# Mutating a helical minibinder against a bacterial CheW-like domain

The starting design was an 86-residue minibinder that lay with its second and third helices against a bacterial CheW-like domain-containing protein. All structures and rankings here were computed, and none came from a binding experiment.

Target sequence: MVERLTPAKRRVGARAEGPAVREKFLLFRVGDEIYGMGLRGLREVLLSDGVSSLPAPPYQVCVALAYRGRKLPVICMRALFEVPPAGAAGTERVLLTQGRGRPLGLLVDEVLEMAEVDPARITPLPALATLLDPACFRGLFARQDRIILLVNEDGLGGFDEVVQFYAAGA

Starting design: SRFREELKEKLKHQKEEAEEMKKQGKENTLDFKTVKNIIEYIQDVLDGKVTNPAMDPEEIIKFAILIVDFIERLLRRRRRRRRRRR

Co-folded model of the target and the binder:
Amino acid sequence: MVERLTPAKRRVGARAEGPAVREKFLLFRVGDEIYGMGLRGLREVLLSDGVSSLPAPPYQVCVALAYRGRKLPVICMRALFEVPPAGAAGTERVLLTQGRGRPLGLLVDEVLEMAEVDPARITPLPALATLLDPACFRGLFARQDRIILLVNEDGLGGFDEVVQFYAAGA
Amino acid sequence: SRFREELKEKLKHQKEEAEEMKKQGKENTLDFKTVKNIIEYIQDVLDGKVTNPAMDPEEIIKFAILIVDFIERLLRRRRRRRRRRR
């Protein structure tokens, strides 16, 4: 769903519609944590049936997706976040997006719901989260007494294995 | 409030963790740096140095608790995987 960008009949200088410019995120689960991805960047939600492993090394996190006669890189989000492997539950999906202008999939455990978020309530990744590469994240916010960590798909497009995938195809 | 007291208890816990890691010679690890950063963050929140125009002071404390809980979960998961590699 695309939000209208033009404010309604507001007076210049009044801030009545300032908080109404909300970002939309698709929420998804990886292990016991909830994450989000910007809805504008989402191209498609796919079943995981076409996913296959890539040779290791260098591919420890990325897998491949057979998509319309092509192979696309997919980041296994469980592997990225070091979540232990689990048996297939039938809820897995690939979120097809773009990273740095190239197709990129995110393999997640379950797609949940859409959330609209006031950008002022999205906190940049705090310095205390030194375990996370800040280039890969838009930030975080609280919802229903949980932290929701928001990914940055362009940052994920710069992940070494994604870059390597496309370099090898050249 | 009870959330402020909860945050103070987390601060105490993290300070004890940092001292134990110092005794173990782990000051140069990413885990220790993370614990130090948690301590500094909690102190700044309790001292009223963390502000957000979208949040009142009580919301900031609640949010800090959630962030610290989240980072603590990441630390525990990282430690479990390191033990399994042995």

The binder's helix 2 followed the target from Ala127 to Leu131, with binder Asn37, Ile38 and Tyr41 gathered around target Leu128. On helix 3, Phe63, Leu66, Ile67 and Phe70 covered a hydrophobic patch around target Ile147. Binder Glu59 formed a salt bridge with target Arg121, as did binder Arg73 with target Glu33.

## Trial 1: phenylalanine 70 to methionine, arginine 77 to tyrosine

This pair ranked far below the starting design. Binder Phe70 had rested against target Glu33, Ile147 and Leu149, while binder Arg77 hydrogen-bonded to the backbone of target Phe81. The variant could not be placed reliably, so its contacts were unknown. Losing either the ring or the arginine may have been responsible.

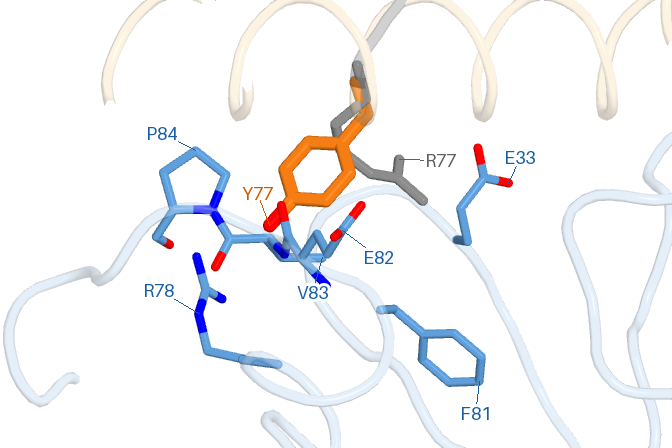
Arginine 77 to tyrosine is overlaid on the earlier pose, with the old side chain gray, the new one orange and target residues, including Glu33, Phe81 and Val83, blue. Dashes in these pictures mark polar contacts in a single prediction; the text goes by what most predictions agree on, which may be fewer bonds.

## Trial 2: aspartate 31 to glutamate, arginine 78 to leucine

The variant ranked about level with the start, which remained the incumbent. Both original residues only grazed target Leu131. Afterwards, binder Glu31 had no lasting contact and Leu78 brushed target Glu82 and Leu131, suggesting that both positions were peripheral. A new salt bridge from binder Arg81 to target Glu82 brought no evident gain.

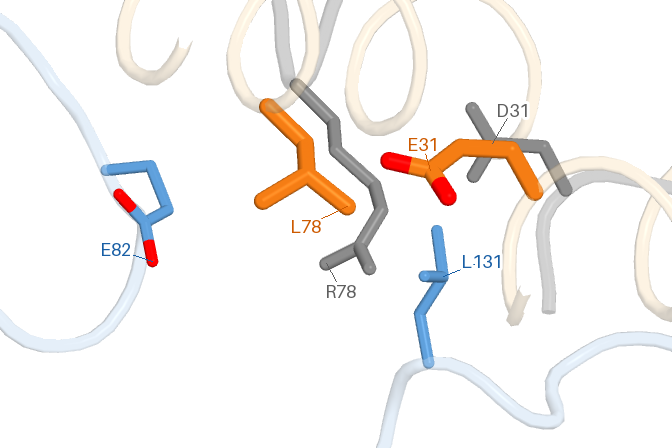
Arginine 78 to leucine and aspartate 31 to glutamate are shown with target Glu82 and Leu131.

## Trial 3: lysine 62 to tyrosine, phenylalanine 70 to histidine

These mutations scored above the start, and both were carried forward. Binder Lys62 had lacked a stable partner, whereas Tyr62 hydrogen-bonded to target Asp145. Binder His70 kept the phenylalanine's contacts with target Glu33, Ile147 and Leu149 and added a hydrogen bond to Glu33. Rings that can donate hydrogen bonds plausibly suited a greasy patch with acidic edges, though neither mutation was tested alone.

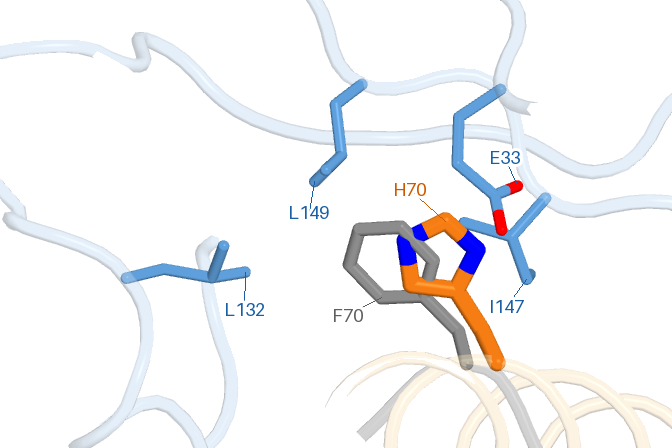
Phenylalanine 70 to histidine is shown among target Glu33, Leu132, Ile147 and Leu149.

## Trial 4: leucine 30 to glutamine, isoleucine 71 to methionine

The result ranked lower than the incumbent. Binder Leu30 had leaned on target Thr130 and Leu131, but the polar Gln30 only skimmed Thr130. Binder Met71 kept contact with target Leu128 and also reached Leu132. The cost may have come from lost hydrophobic contact at 30 or the longer side chain at 71.

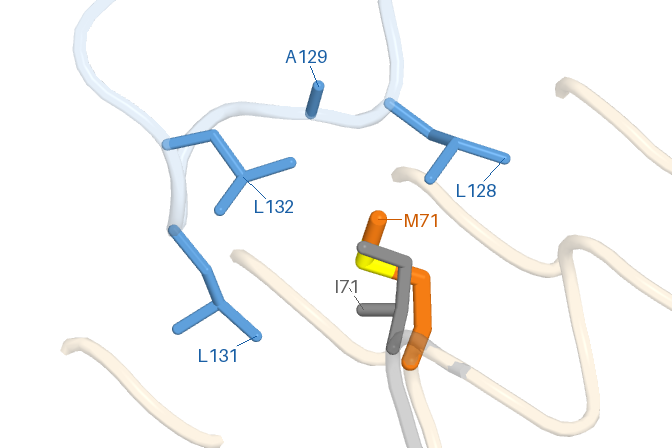
Isoleucine 71 to methionine is shown beside target Leu128, Ala129, Leu131 and Leu132.

## Trial 5: tyrosine 41 to lysine, leucine 66 to proline

This combination ranked far worse. Binder Tyr41 had covered target Leu128, and binder Leu66 had met target Asp145 and Ile147. No trustworthy arrangement emerged for the variant. Proline lacks the backbone hydrogen a helix needs and may have distorted helix 3, while lysine put a charge where a ring had been.

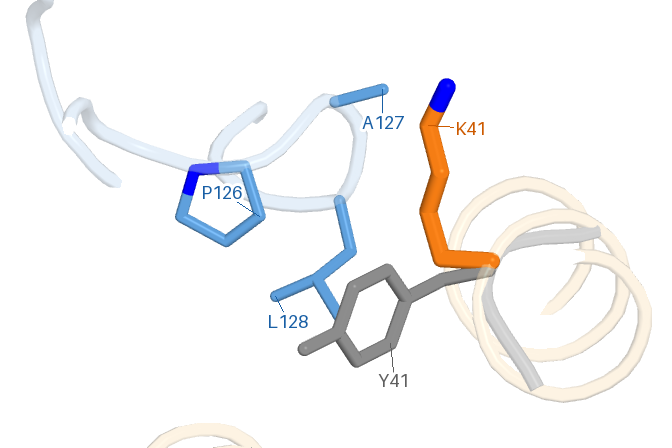
Tyrosine 41 to lysine is overlaid on the earlier pose near target Pro126, Ala127 and Leu128.

## Trial 6: phenylalanine 63 to histidine, arginine 78 to histidine

The ranking hardly moved, and the incumbent stayed. Binder Phe63 had touched target Thr123, Leu140, Phe141, Ala142 and Ile147, of which His63 retained only Thr123. Binder His78 met target Leu131 as the arginine had. Binder Ile67 regained target Leu140, but the contacts did not really explain why so much lost packing was tolerated.

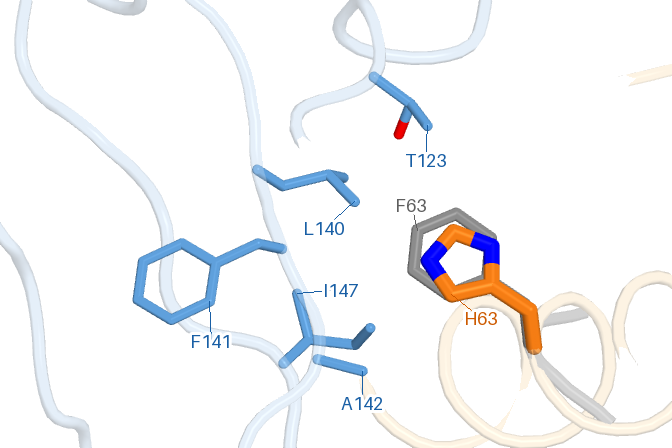
Phenylalanine 63 to histidine is shown with target Thr123, Leu140, Phe141, Ala142 and Ile147.

## Trial 7: methionine 55 to asparagine, leucine 74 to tyrosine

Together these scored far below the incumbent. Binder position 55 stayed at the fringe of the interface. Binder Leu74 had contacted target Leu132, whereas the larger Tyr74 met target Phe81, Glu82 and Leu131. Farther away, binder Tyr41 lost target Leu128 and binder Glu59 lost its salt bridge, so the extra bulk may have shifted the whole binder.

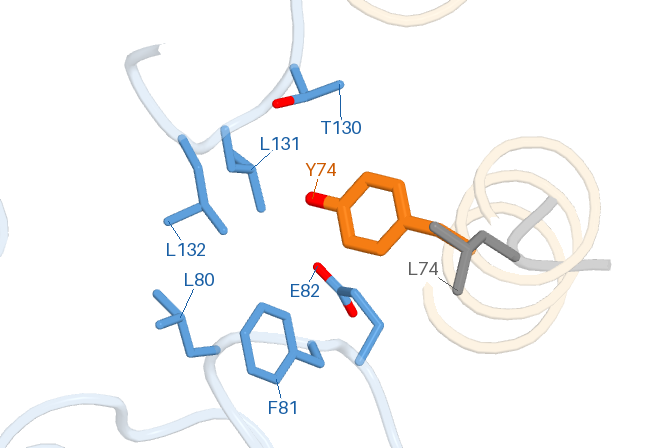
Leucine 74 to tyrosine is shown near target Phe81, Glu82, Leu131 and Leu132.

## Trial 8: isoleucine 38 to threonine, tyrosine 41 to valine

The variant ranked much lower. Binder Ile38 had lightly touched target Leu128, and Thr38 made no persistent contact. Binder Val41 met target Ala127 in place of Leu128, which binder Asn37 also lost. The smaller side chains probably left that leucine poorly covered.

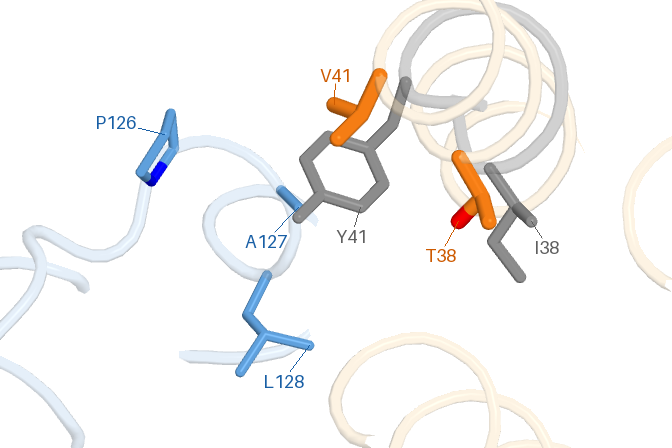
Tyrosine 41 to valine and isoleucine 38 to threonine are shown with target Pro126, Ala127 and Leu128.

## Trial 9: leucine 66 to threonine, histidine 70 to tyrosine

This pair scored well below the incumbent. Binder Thr66 kept target Ile147 but traded Asp145 for Arg146. Binder Tyr70 preserved the histidine's packing, with its hydrogen bond moving from target Glu33 to target Tyr35. Binder Ile67 also lost target Ile147. Threonine's poor fit in helices or tyrosine's greater length could explain the large drop.

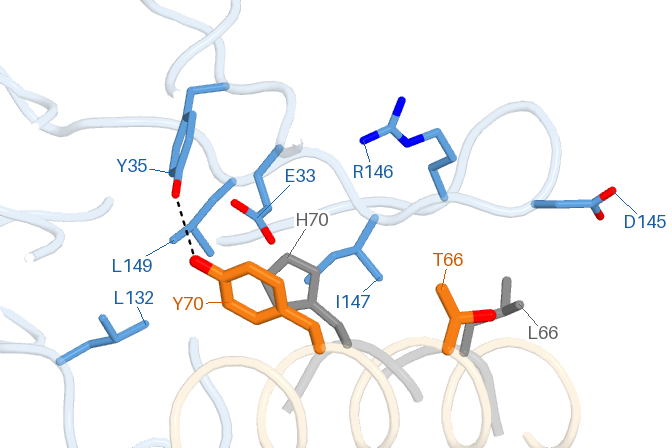
Histidine 70 to tyrosine and leucine 66 to threonine are shown with target Glu33, Tyr35, Asp145, Arg146 and Ile147.

## Trial 10: threonine 34 to glutamine, isoleucine 71 to glycine

The variant ranked higher and became the incumbent, with both mutations kept. Binder Thr34 had hydrogen-bonded to target Thr130. The longer Gln34 instead lay against target Leu128 and bonded to its backbone. Binder Gly71 gave up most contact with that leucine, while binder His70 gained a hydrogen bond to the backbone of target Ala129.

Glycine usually destabilizes a helix, but removing the side chain may have let this target segment settle closer. The trial did not separate that effect from the glutamine's.

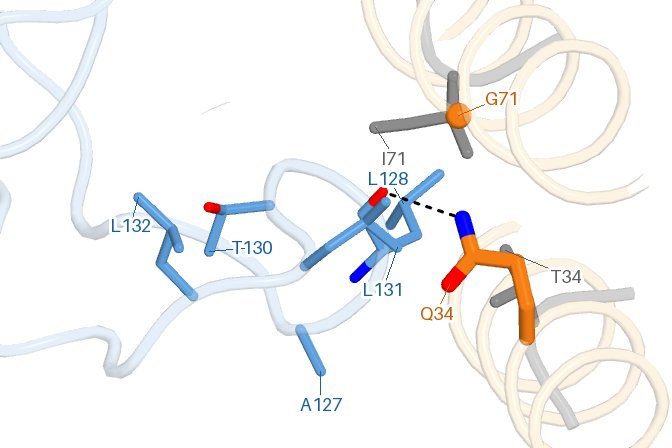
Threonine 34 to glutamine and isoleucine 71 to glycine are shown near target Leu128, Thr130 and Leu131.

## Trial 11: tyrosine 41 to methionine, leucine 74 to valine

Against the new incumbent, this ranked far worse. Binder Tyr41 had spanned target Pro126 and Leu128, whereas Met41 merely brushed target Ala127. Binder Leu74 had sat on target Ala129, Thr130 and Leu131, which the shorter valine apparently could not reach. Binder Gln34 also lost its bond to the target backbone.

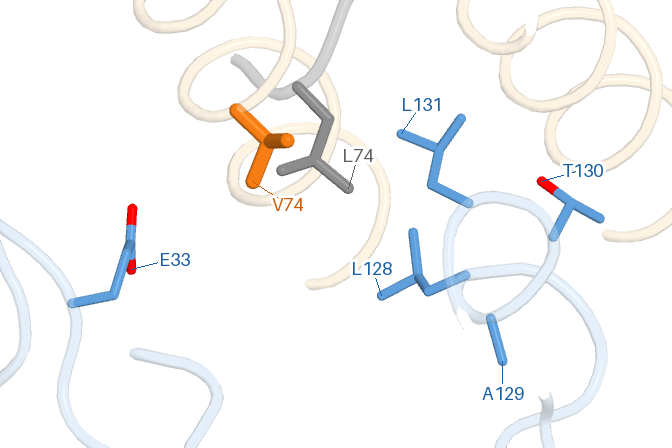
Leucine 74 to valine is shown with target Ala129, Thr130 and Leu131.

## Trial 12: glutamate 59 to leucine, leucine 66 to asparagine

These mutations scored far below the incumbent. Binder Glu59 had paired with target Arg121, and binder Leu66 had lain against target Asp145, Arg146 and Ile147. The new complex was too uncertain to read. Leucine cannot form a salt bridge and asparagine offers little hydrophobic surface, so either change could have hurt.

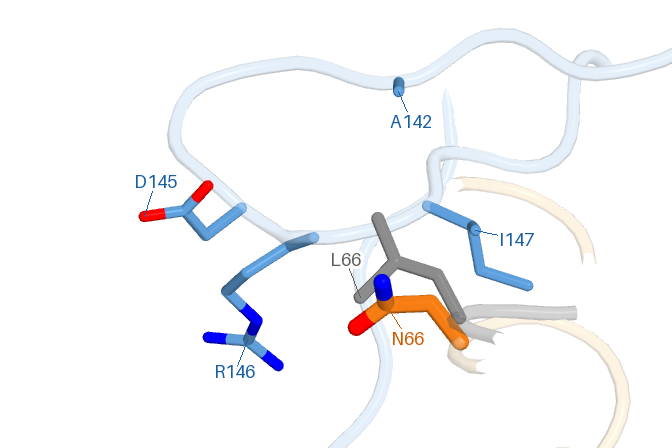
Leucine 66 to asparagine is overlaid on the earlier pose beside target Ala142, Asp145, Arg146 and Ile147.

## Trial 13: leucine 74 to tyrosine, arginine 77 to isoleucine

The design ranked much worse. Binder Tyr74 retained target Thr130 and Leu131 but lost Ala129. Binder Arg77 had made a salt bridge to target Glu33 and a hydrogen bond to the backbone of target Phe81, and Ile77 replaced neither. That loss was a plausible cause, although Tyr74 had also accompanied a large drop earlier.

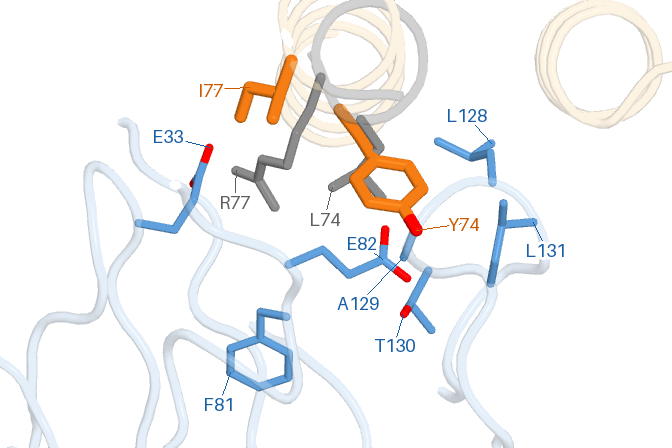
Leucine 74 to tyrosine and arginine 77 to isoleucine are shown with target Glu33, Phe81, Ala129, Thr130 and Leu131.

## Trial 14: asparagine 37 to methionine, valine 68 to phenylalanine

The incumbent scored far above this variant. Binder Asn37 had contacted target Ala127 and Leu128, while Met37 kept only Ala127. Binder Val68 had grazed target Leu128, but Phe68 found no steady partner on the target. Binder Gln34 also stopped packing against that leucine, suggesting that the larger residues disturbed the fit around it.

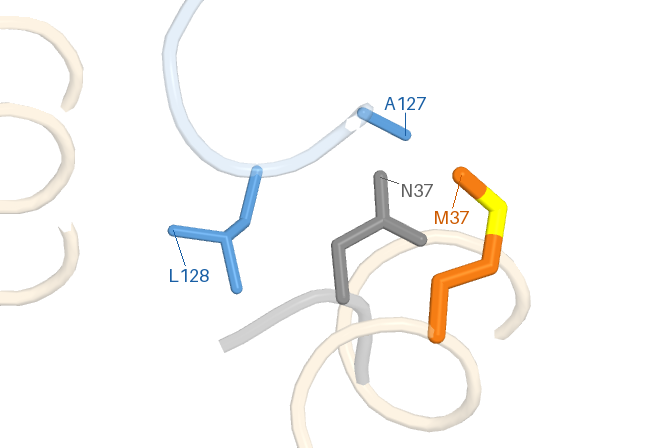
Asparagine 37 to methionine is shown next to target Ala127 and Leu128.

## Trial 15: methionine 55 to phenylalanine, histidine 70 to asparagine

This variant ranked far lower. Binder Phe55 settled against target Arg121 and Thr123, where methionine had made little contact. Binder Asn70 kept the hydrogen bond to the backbone of target Ala129 but lost the histidine's packing with target Glu33, Ala129 and Ile147. The bond alone seemed insufficient, though harm from Phe55 could not be excluded.

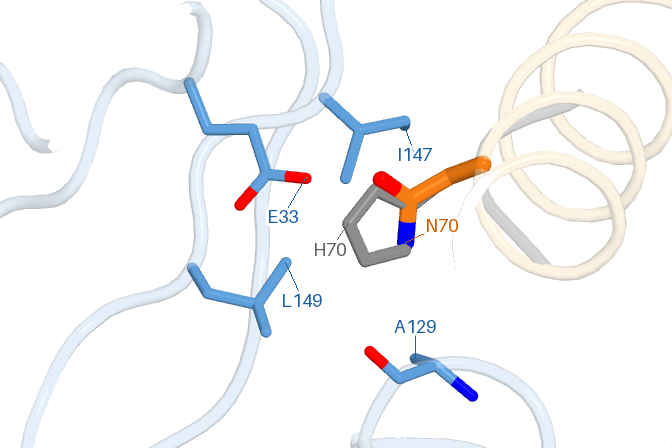
Histidine 70 to asparagine is shown among target Glu33, Ala129, Ile147 and Leu149.

## The final design and what the target wants

The best design came from trial 10. It ranked above the start with a confidently predicted interface, and carried threonine 34 to glutamine, lysine 62 to tyrosine, phenylalanine 70 to histidine and isoleucine 71 to glycine.

Final design: SRFREELKEKLKHQKEEAEEMKKQGKENTLDFKQVKNIIEYIQDVLDGKVTNPAMDPEEIIYFAILIVDHGERLLRRRRRRRRRRR

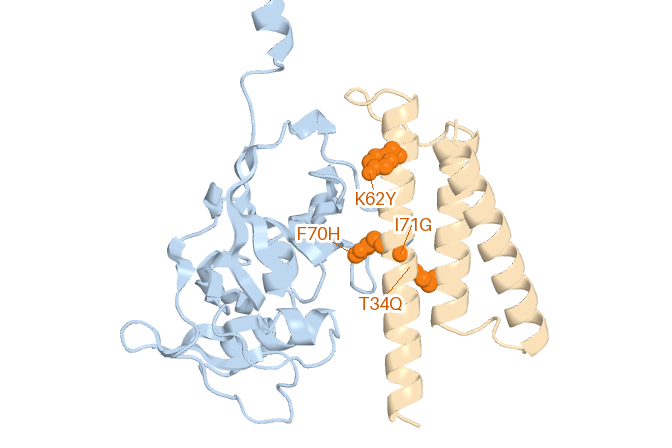
The final complex is shown with the target pale blue, the binder pale orange and the side chains changed from the start as orange spheres.

Because mutations came in pairs, preferences at single positions remain inferences. The predictions favored enclosing target Leu128 with binder Gln34, Asn37, Ile38 and an aromatic Tyr41, with glycine at 71 accompanying the glutamine. They also favored leucines at binder positions 66 and 74, against target Ile147 and the Ala129 to Leu131 stretch respectively.

Around that hydrophobic center, the predictions favored polar partners: binder Tyr62 for target Asp145, binder Glu59 for target Arg121, and binder Arg77 for target Glu33. Binder position 70 did best with histidine, a compact ring that both packed and hydrogen-bonded. Binder positions 31, 63 and 78 tolerated the replacements tried.

By these predictions, the binder changes to avoid were removing the ring at 41 or 70, adding bulk at 70, putting proline or a polar residue at 66, resizing Leu74, and removing the charge at 59 or 77.